# Designing a minibinder for pyridoxal phosphate homeostasis protein

One lysine distinguishes this site on the Bacillota pyridoxal phosphate homeostasis protein: the residue that carries the cofactor in this family.

Target sequence: MSIKENIELLKQDVKRVCEGCNRDSKDIIIVAVTKTVNIQGMKEAIECGLTDIGENRVQEMMDKIESFDESVNWHMIGHLQRNKVKYIIDKVNLIHSLDGVKLADEIQRQSIKHNKMTDVLIEVNIGDEDTKFGIKPDEITSFARTIAGYSNIRLRGLMTVAPFETEPEKVRPLMKMMHQKYIELKLLNLENTLIDTLSMGMSNDYRIALEEGATMIRVGSLIFGERS

Starting 84-residue minibinder: QPLTEEERAREARKLPEEEALRVLRAVLEAEGVNIADLDDEEFLSYFVQVFGDPIELEDVPPAEREATERLRRRALEEFRRAKQ

Structure prediction before any mutation:
């Protein structure tokens, strides 16, 4: 099936799921995950209205950015090493993977250098596994207060990568917890924040994510097919 | 032509566990990294550079994902033991 047909099916399913849980699908942002996708495939997705593009690796984002204009919103959805912030800070629209003060310090430093306000999400280790990135669930509030103190960083909400499950329903409790943490964060009403984004749900589990309150989903293989 | 970062990660995920650990050690050595100076997150950052981060593994066969997750845990355990 073509990229266009895949996106039409995805949009129909997102609409169906949202209607089933009394949400408006127009409030959902679909981030097209473009790792390993060539420029032509990306342009096809953009022509279908998916102007939010997510990349996992800084170098791949850098190689692609100059082929697109300002209508594209660039998302850094993969792990971001401090020494690579400088390469993307000028062009990135949302960094999903903020997972510590050392990274926040570098984002602040580069943002000042570029006279920019940089939007971020806190990446949460919702499974609380020591081999995974992300802020521990019980540290979200204290970390968010720290982030609110940065003059050139604006916290927009939370992101998680749920553990992979062959039975997707098994991730639902974790997604409920993410939504609870997101609402708690929003109710704090911290200065210098605009809590409006809960990024969770990927090709295997986005339906559950939507049912549990995701505002942003990250989809690759359902749009572009298997990447070799 | 040289492999891209993603292509190298894909090949590295297919390696037997012992060979994969040797590749990781080689990357650390090439970067001039003294492991005594790393914390767990910094070490895992190099792991992800070599093998991909969890979001990249979503579209990978379940057995390969599970093997990589086992390797990650073993690598972290070996790193922790190697520090004084």
């Amino acid at each position: 099936m073509s990229i266009k047909e895949n996106i039409e099916l995805l949009k129909q399913d997102v609409k169906r799921v949202c209607e089933g849980c009394n949400r408006d699908s127009k409030d959902i942002i679909i981030v097209a995950v473009t790792k390993t996708v060539n420029i032509q495939g990306m342009k096809e997705a953009i022509e279908c209205g998916l102007t939010d593009i997510g990349e996992n690796r800084v170098q791949e984002m850098m190689d692609k950015i100059e082929s697109f204009d300002e209508s594209v919103n660039w998302h850094m959805i993969g792990h971001l090493q401090r020494n690579k912030v400088k390469y993307i800070i000028d062009k990135v629209n949302l960094i999903h993977s903020l997972d510590g003060v050392k990274l926040a310090d570098e984002i602040q430093r580069q943002s000042i250098k570029h006279n920019k306000m940089t939007d971020v999400l806190i990446e949460v280790n919702i499974g609380d596994e020591d081999t995974k990135f992300g802020i521990k669930p019980d540290e979200i509030t204290s970390f968010a207060r720290t982030i609110a103190g940065y003059s050139n960083i604006r916290l927009r909400g939370l992101m998680t990568v749920a553990p992979f499950e062959t039975e997707p329903e098994k991730v639902r409790p974790l997604m409920k917890m993410m939504h609870q943490k997101y609402i708690e964060l929003k109710l704090l009403n911290l200065e210098n924040t605009l809590i409006d984004t809960l990024s969770m749900g990927m090709s295997n589990d986005y339906r559950i994510a939507l049912e549990e309150g995701a505002t942003m989903i990250r989809v690759g293989s359902l749009i572009f097919g298997e990447r070799s | 032509q040289p492999l891209t970062e993603e292509e190298r990660a894909r090949e590295a995920r297919k390696l037997p566990e012992e060979e994969a650990l040797r590749v990781l050690r080689a990357v650390l050595e090439a970067e001039g990294v003294n492991i005594a100076d790393l914390d767990d997150e910094e070490f895992l950052s190099y792991f992800v550079q070599v093998f991909g981060d969890p979001i990249e593994l979503e579209d990978v066969p379940p057995a390969e994902r599970e093997a990589t997750e086992r390797l990650r845990r073993r690598a972290l355990e070996e790193f922790r033991r190697a520090k004084q």

All structures and binding effects here were predicted by computer, not measured in a laboratory. Each variant was made from the current lead and compared with it. Swaps always refer to binder residues.

## 1. E69K

E69, in the binder's fourth helix, formed a salt bridge with target K132. With E69K, predicted binding was far weaker than the starting design's. The model could not place the binder reliably, plausibly because attraction to K132 had become repulsion.

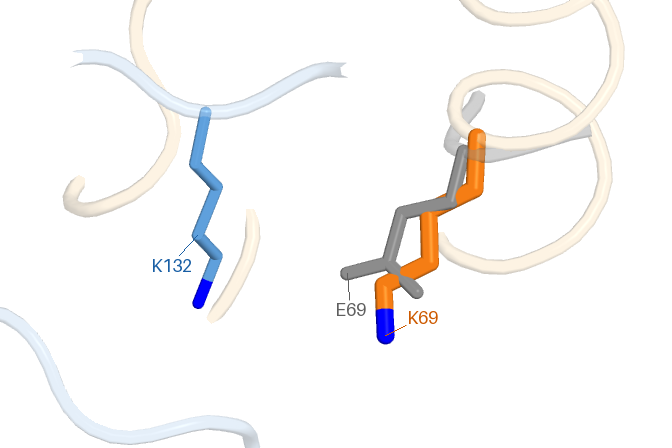
E69K near target K132, with the old side chain gray, the new one orange and target residues blue. The close-ups each come from a single predicted structure, whose polar contacts are dashed; only those that persist from model to model count as bonds in the text.

## 2. S45D

S45, in the third helix, lay against target H79 and hydrogen-bonded to it and target Q81. S45D sharply lowered predicted affinity. No dependable binding geometry emerged; a charged carboxylate may have fitted poorly where a small hydroxyl had sat.

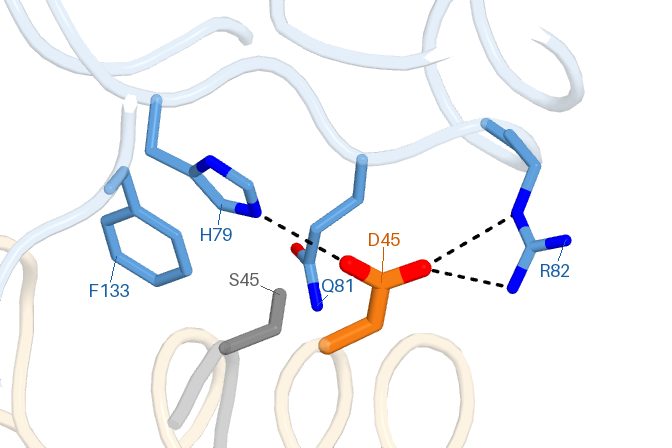
S45D with target H79, Q81, R82 and F133.

## 3. A9E and E69M

A9, in the first helix, grazed target R57, while E69 paired with target K132. In the model, A9E with E69M left the binder much worse at binding. Its position became uncertain. Either swap could have been responsible, though methionine, like lysine earlier, could not replace the salt bridge.

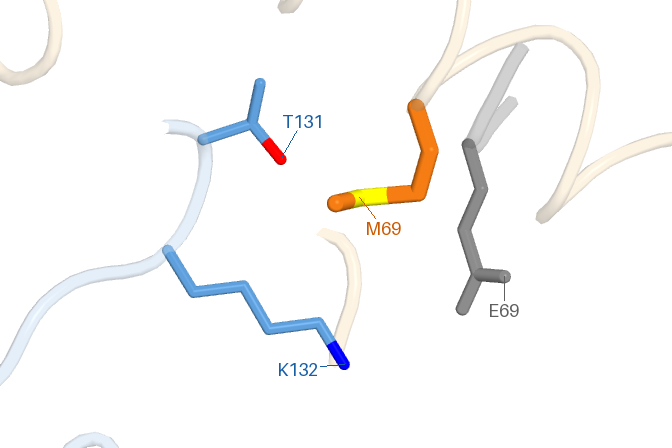
E69M with target T131 and K132.

## 4. D59S and R80H

Loop residue D59 formed salt bridges with target K35 and R227, and R80, in the fourth helix, with target D130. The D59S and R80H variant was predicted to bind less strongly than the current lead. S59 hydrogen-bonded to K35, but H80 made no lasting contact. Lost charge pairing at either position could explain the decline.

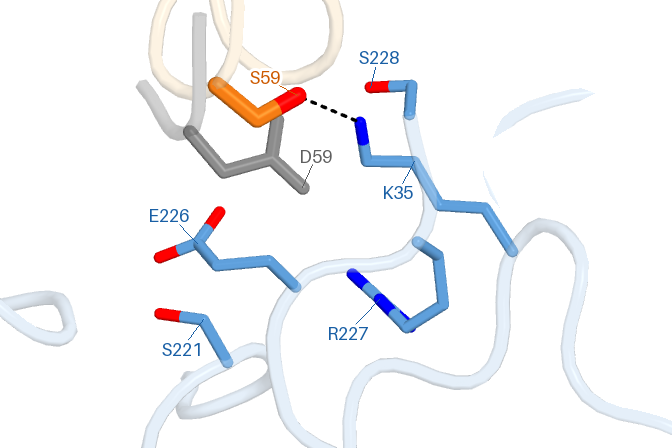
D59S with target K35, S221 and R227.

## 5. I55Q and R65Y

Loop residue I55 packed against target I77, M202 and R218; R65, in the fourth helix, rested on target F164. Together, I55Q and R65Y raised predicted affinity, and this variant became the current lead.

Q55 packed against target I77, V161 and M202 and hydrogen-bonded to R218 and the I77 backbone. Y65 stayed on F164. The amide probably satisfied polar groups that isoleucine could not, and tyrosine offered aromatic packing, but neither swap was tested alone.

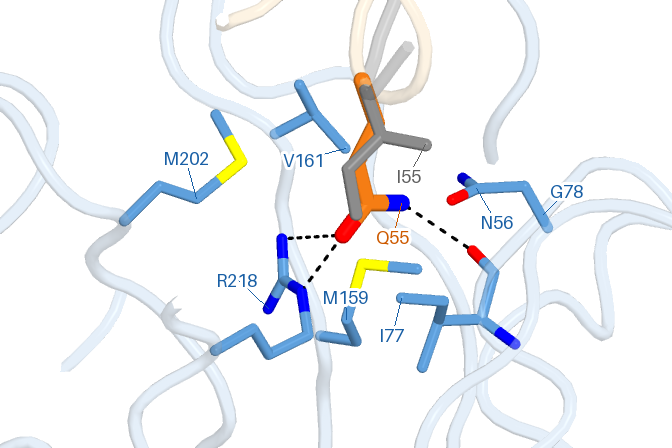
I55Q among target I77, V161, M202 and R218.

## 6. S45D

In the new lead, S45 still touched and hydrogen-bonded to target H79. Here S45D appeared to leave the modelled binder far worse at binding. Again no reliable placement emerged, suggesting that aspartate suited this spot in neither background.

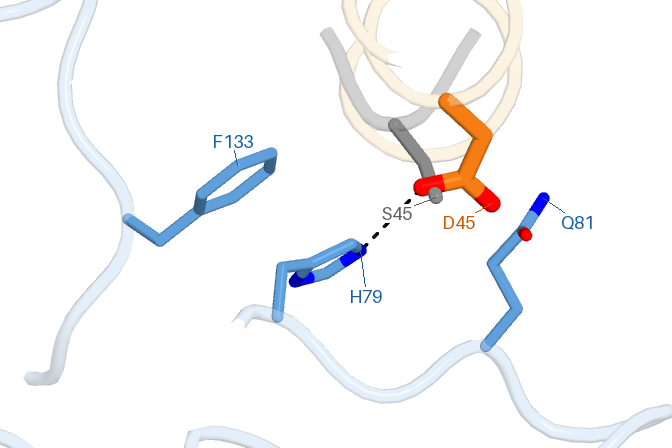
S45D with target H79, Q81 and F133.

## 7. E6R

E6, in the first helix, packed against target T36. The E6R variant was predicted to bind more strongly and became the current lead. R6 kept that contact and added a salt bridge with target E60, the likely source of the gain. Nearby, binder E5 gained a backbone hydrogen bond with target Q59.

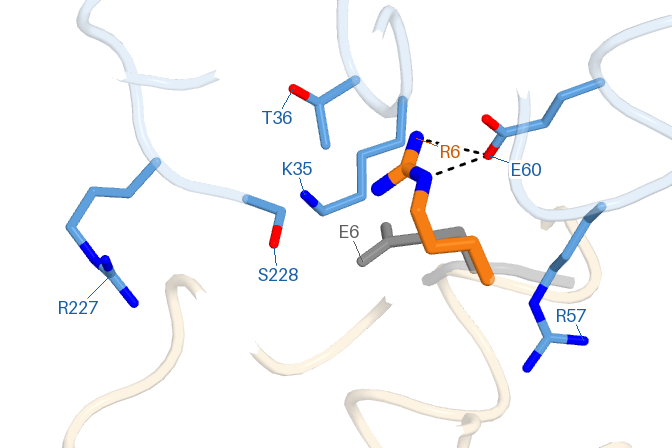
E6R with target T36, R57 and E60.

## 8. E42Q

E42, in the third helix, formed salt bridges with target R82 and K102. E42Q greatly reduced computed affinity. Q42 only brushed R82. Glutamine is close to glutamate in shape, so the missing charge probably mattered most.

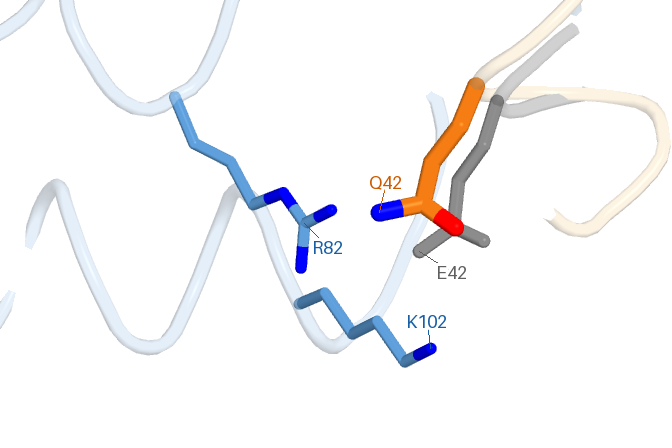
E42Q with target R82 and K102.

## 9. E41K

E41, in the third helix, made only glancing contact with target D99, F133 and G134. In the model, E41K left binding about the same, and it was not kept. K41 hydrogen-bonded to the D99 backbone and packed against D99 and F133, yet these contacts brought no clear benefit.

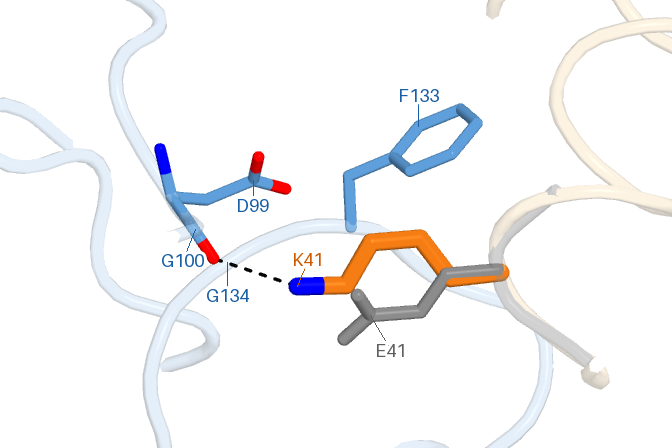
E41K with target D99, F133 and G134.

## 10. T4I and Q55L

T4, near the binder's N-terminus, skimmed target Q59, while Q55 hydrogen-bonded to target I77 and R218. Predicted binding of the T4I and Q55L variant fell far below the current lead's. I4 had no stable contact, and L55 packed against target N56 and I77 without those hydrogen bonds. Their loss was a plausible cause, although T4I may have contributed.

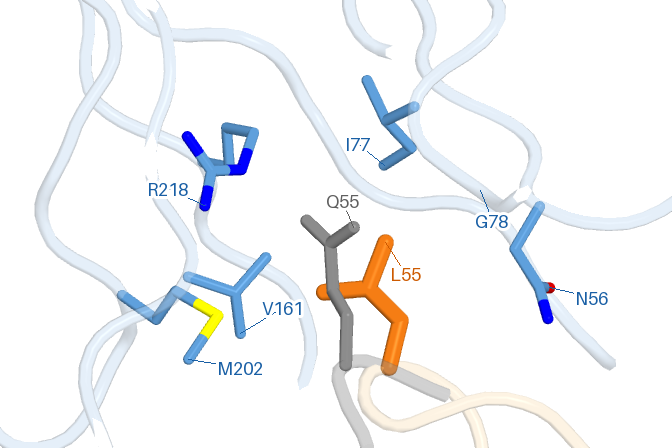
Q55L with target N56, I77, M202 and R218.

## 11. E5W

E5, in the first helix, formed salt bridges with target R57 and K84 and a backbone hydrogen bond with target Q59. E5W lowered predicted affinity substantially. W5 retained only packing against R57; a neutral ring apparently could not replace an acid between basic residues.

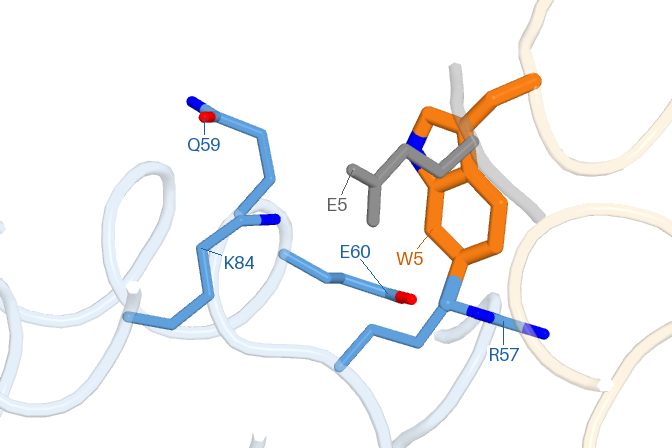
E5W with target R57, Q59 and K84.

## 12. A9P

A9 lay just within reach of target R57. A9P left the modelled binder much poorer at binding. P9 packed against R57, but binder E5 lost its hydrogen bond with target Q59, and binder R6 left target T36. Proline lacks a backbone NH and may have distorted the first helix.

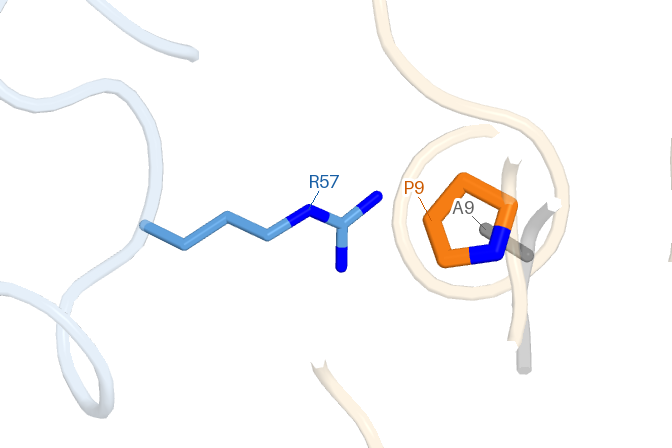
A9P beside target R57.

## 13. Q55Y and R73F

Q55 hydrogen-bonded to target I77 and R218, and R73, in the fourth helix, leaned on target T131. The Q55Y and R73F variant was expected to bind far less strongly than the current lead.

F73 stayed on T131. Y55 packed against target N56, I77, M202 and R218 and made a backbone hydrogen bond with target K35, but lost glutamine's hydrogen bonds. That echoed the leucine variant, though neither isolated position 55.

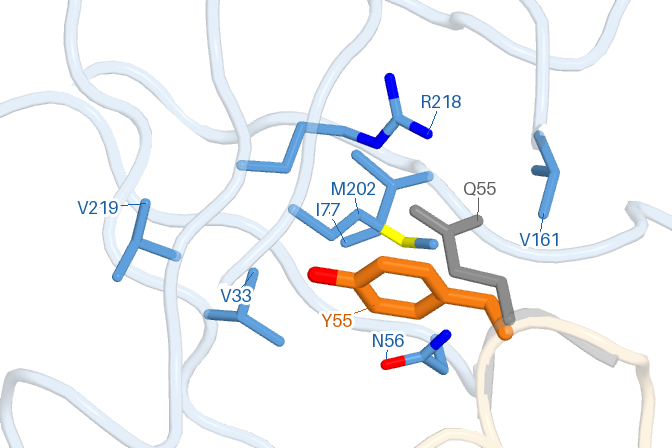
Q55Y among target N56, I77, M202 and R218.

## 14. E5Q and G52E

E5 paired with target R57 and K84, and loop residue G52 grazed R57. E5Q with G52E cut predicted affinity steeply. Q5 merely packed against R57, while E52 formed a salt bridge with it. Binder D53 also lost its hydrogen bond to target H79. Neutralizing position 5, stiffening the loop by removing glycine, or both may have been responsible.

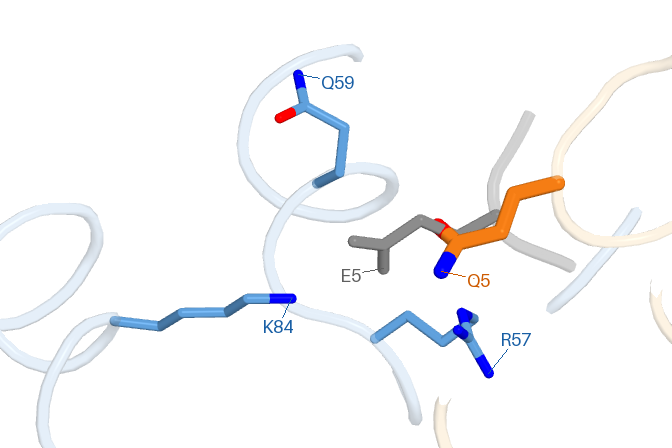
E5Q with target R57, Q59 and K84.

## 15. E66F

E66, in the fourth helix, had no persistent target contact. E66F made modelled binding far worse. F66 reached target F164, but the distant first helix lost the links from E5 to target K84 and from R6 to target E60. The local contacts did not explain that shift.

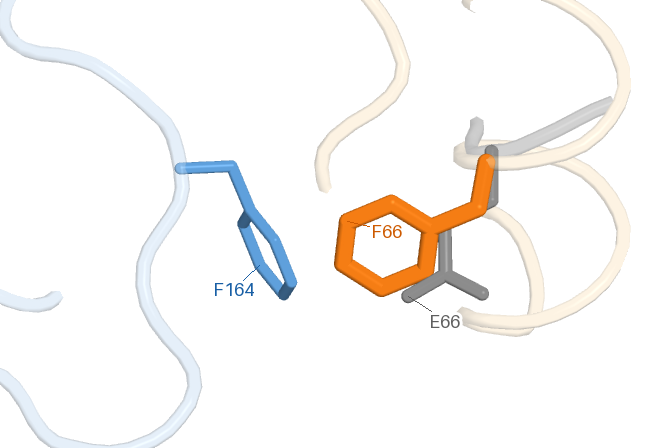
E66F beside target F164.

## 16. R10A and D53Y

R10, in the first helix, lightly touched target S228, and loop residue D53 hydrogen-bonded to the target H79 backbone. The R10A and D53Y variant was predicted to bind much more weakly than the current lead.

A10 made no lasting contact. Y53 packed against target N56, R57, G78 and H79 without the hydrogen bond, and binder V48 lost contact with H79. The ring may have crowded this region, but the swaps' effects could not be separated.

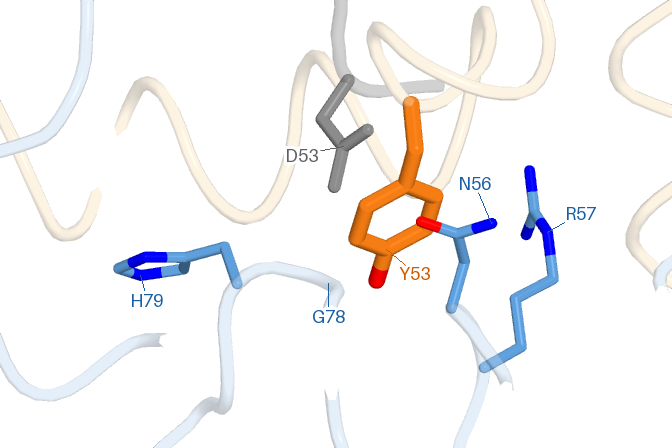
D53Y among target N56, R57, G78 and H79.

## 17. L44S

L44, in the third helix, packed against target T131 and F133. L44S caused a large drop in predicted affinity. S44 touched only F133, and was probably too small and polar to cover this patch.

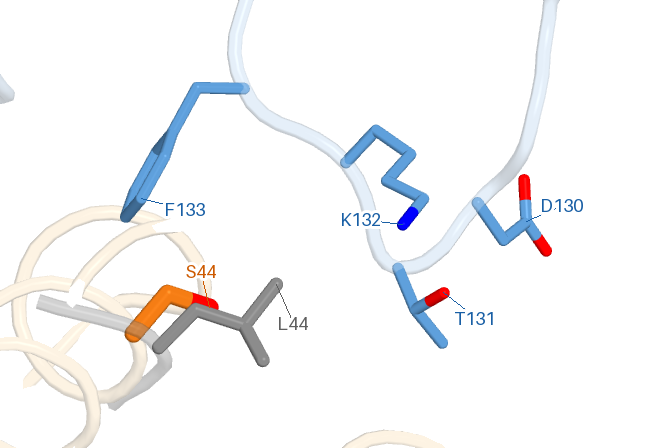
L44S with target T131 and F133.

## The final design and what the target favors

The best design overall came from variant 7 and carried I55Q, R65Y and E6R. It was predicted to bind far better than the start, with a confidently modelled interface.

Final sequence: QPLTERERAREARKLPEEEALRVLRAVLEAEGVNIADLDDEEFLSYFVQVFGDPQELEDVPPAEYEATERLRRRALEEFRRAKQ

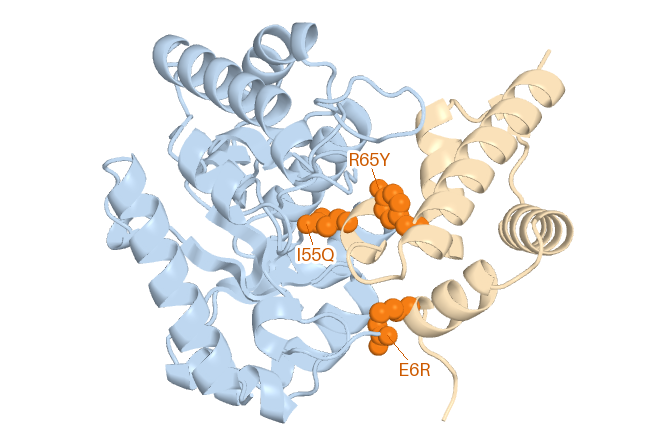
The final complex, with the target pale blue, the binder pale orange and side chains that differ from the start as orange spheres.

The predictions favored acids facing the target's basic residues: binder E5 against R57 and K84, E42 against R82 and K102, and E69 against K132. Binder R6 supplied the opposite charge for target E60. Binder D59 and R80, paired with target K35 and D130, also looked worth keeping, although they were only changed together.

Elsewhere, the model preferred a small, neutral serine at binder position 45 against target H79, and a hydrophobic leucine at 44 over target T131 and F133. Evidence from paired swaps supported glutamine at 55 for hydrogen bonding to target I77 and R218, tyrosine at 65 on target F164, and aspartate at 53 for the H79 backbone. Binder position 41 tolerated either charge.

The predictions argued against removing the key acids, charging position 45 with aspartate, shrinking L44 or putting proline in the first helix. They also discouraged trading polar side chains for hydrophobic bulk, even where it added packing.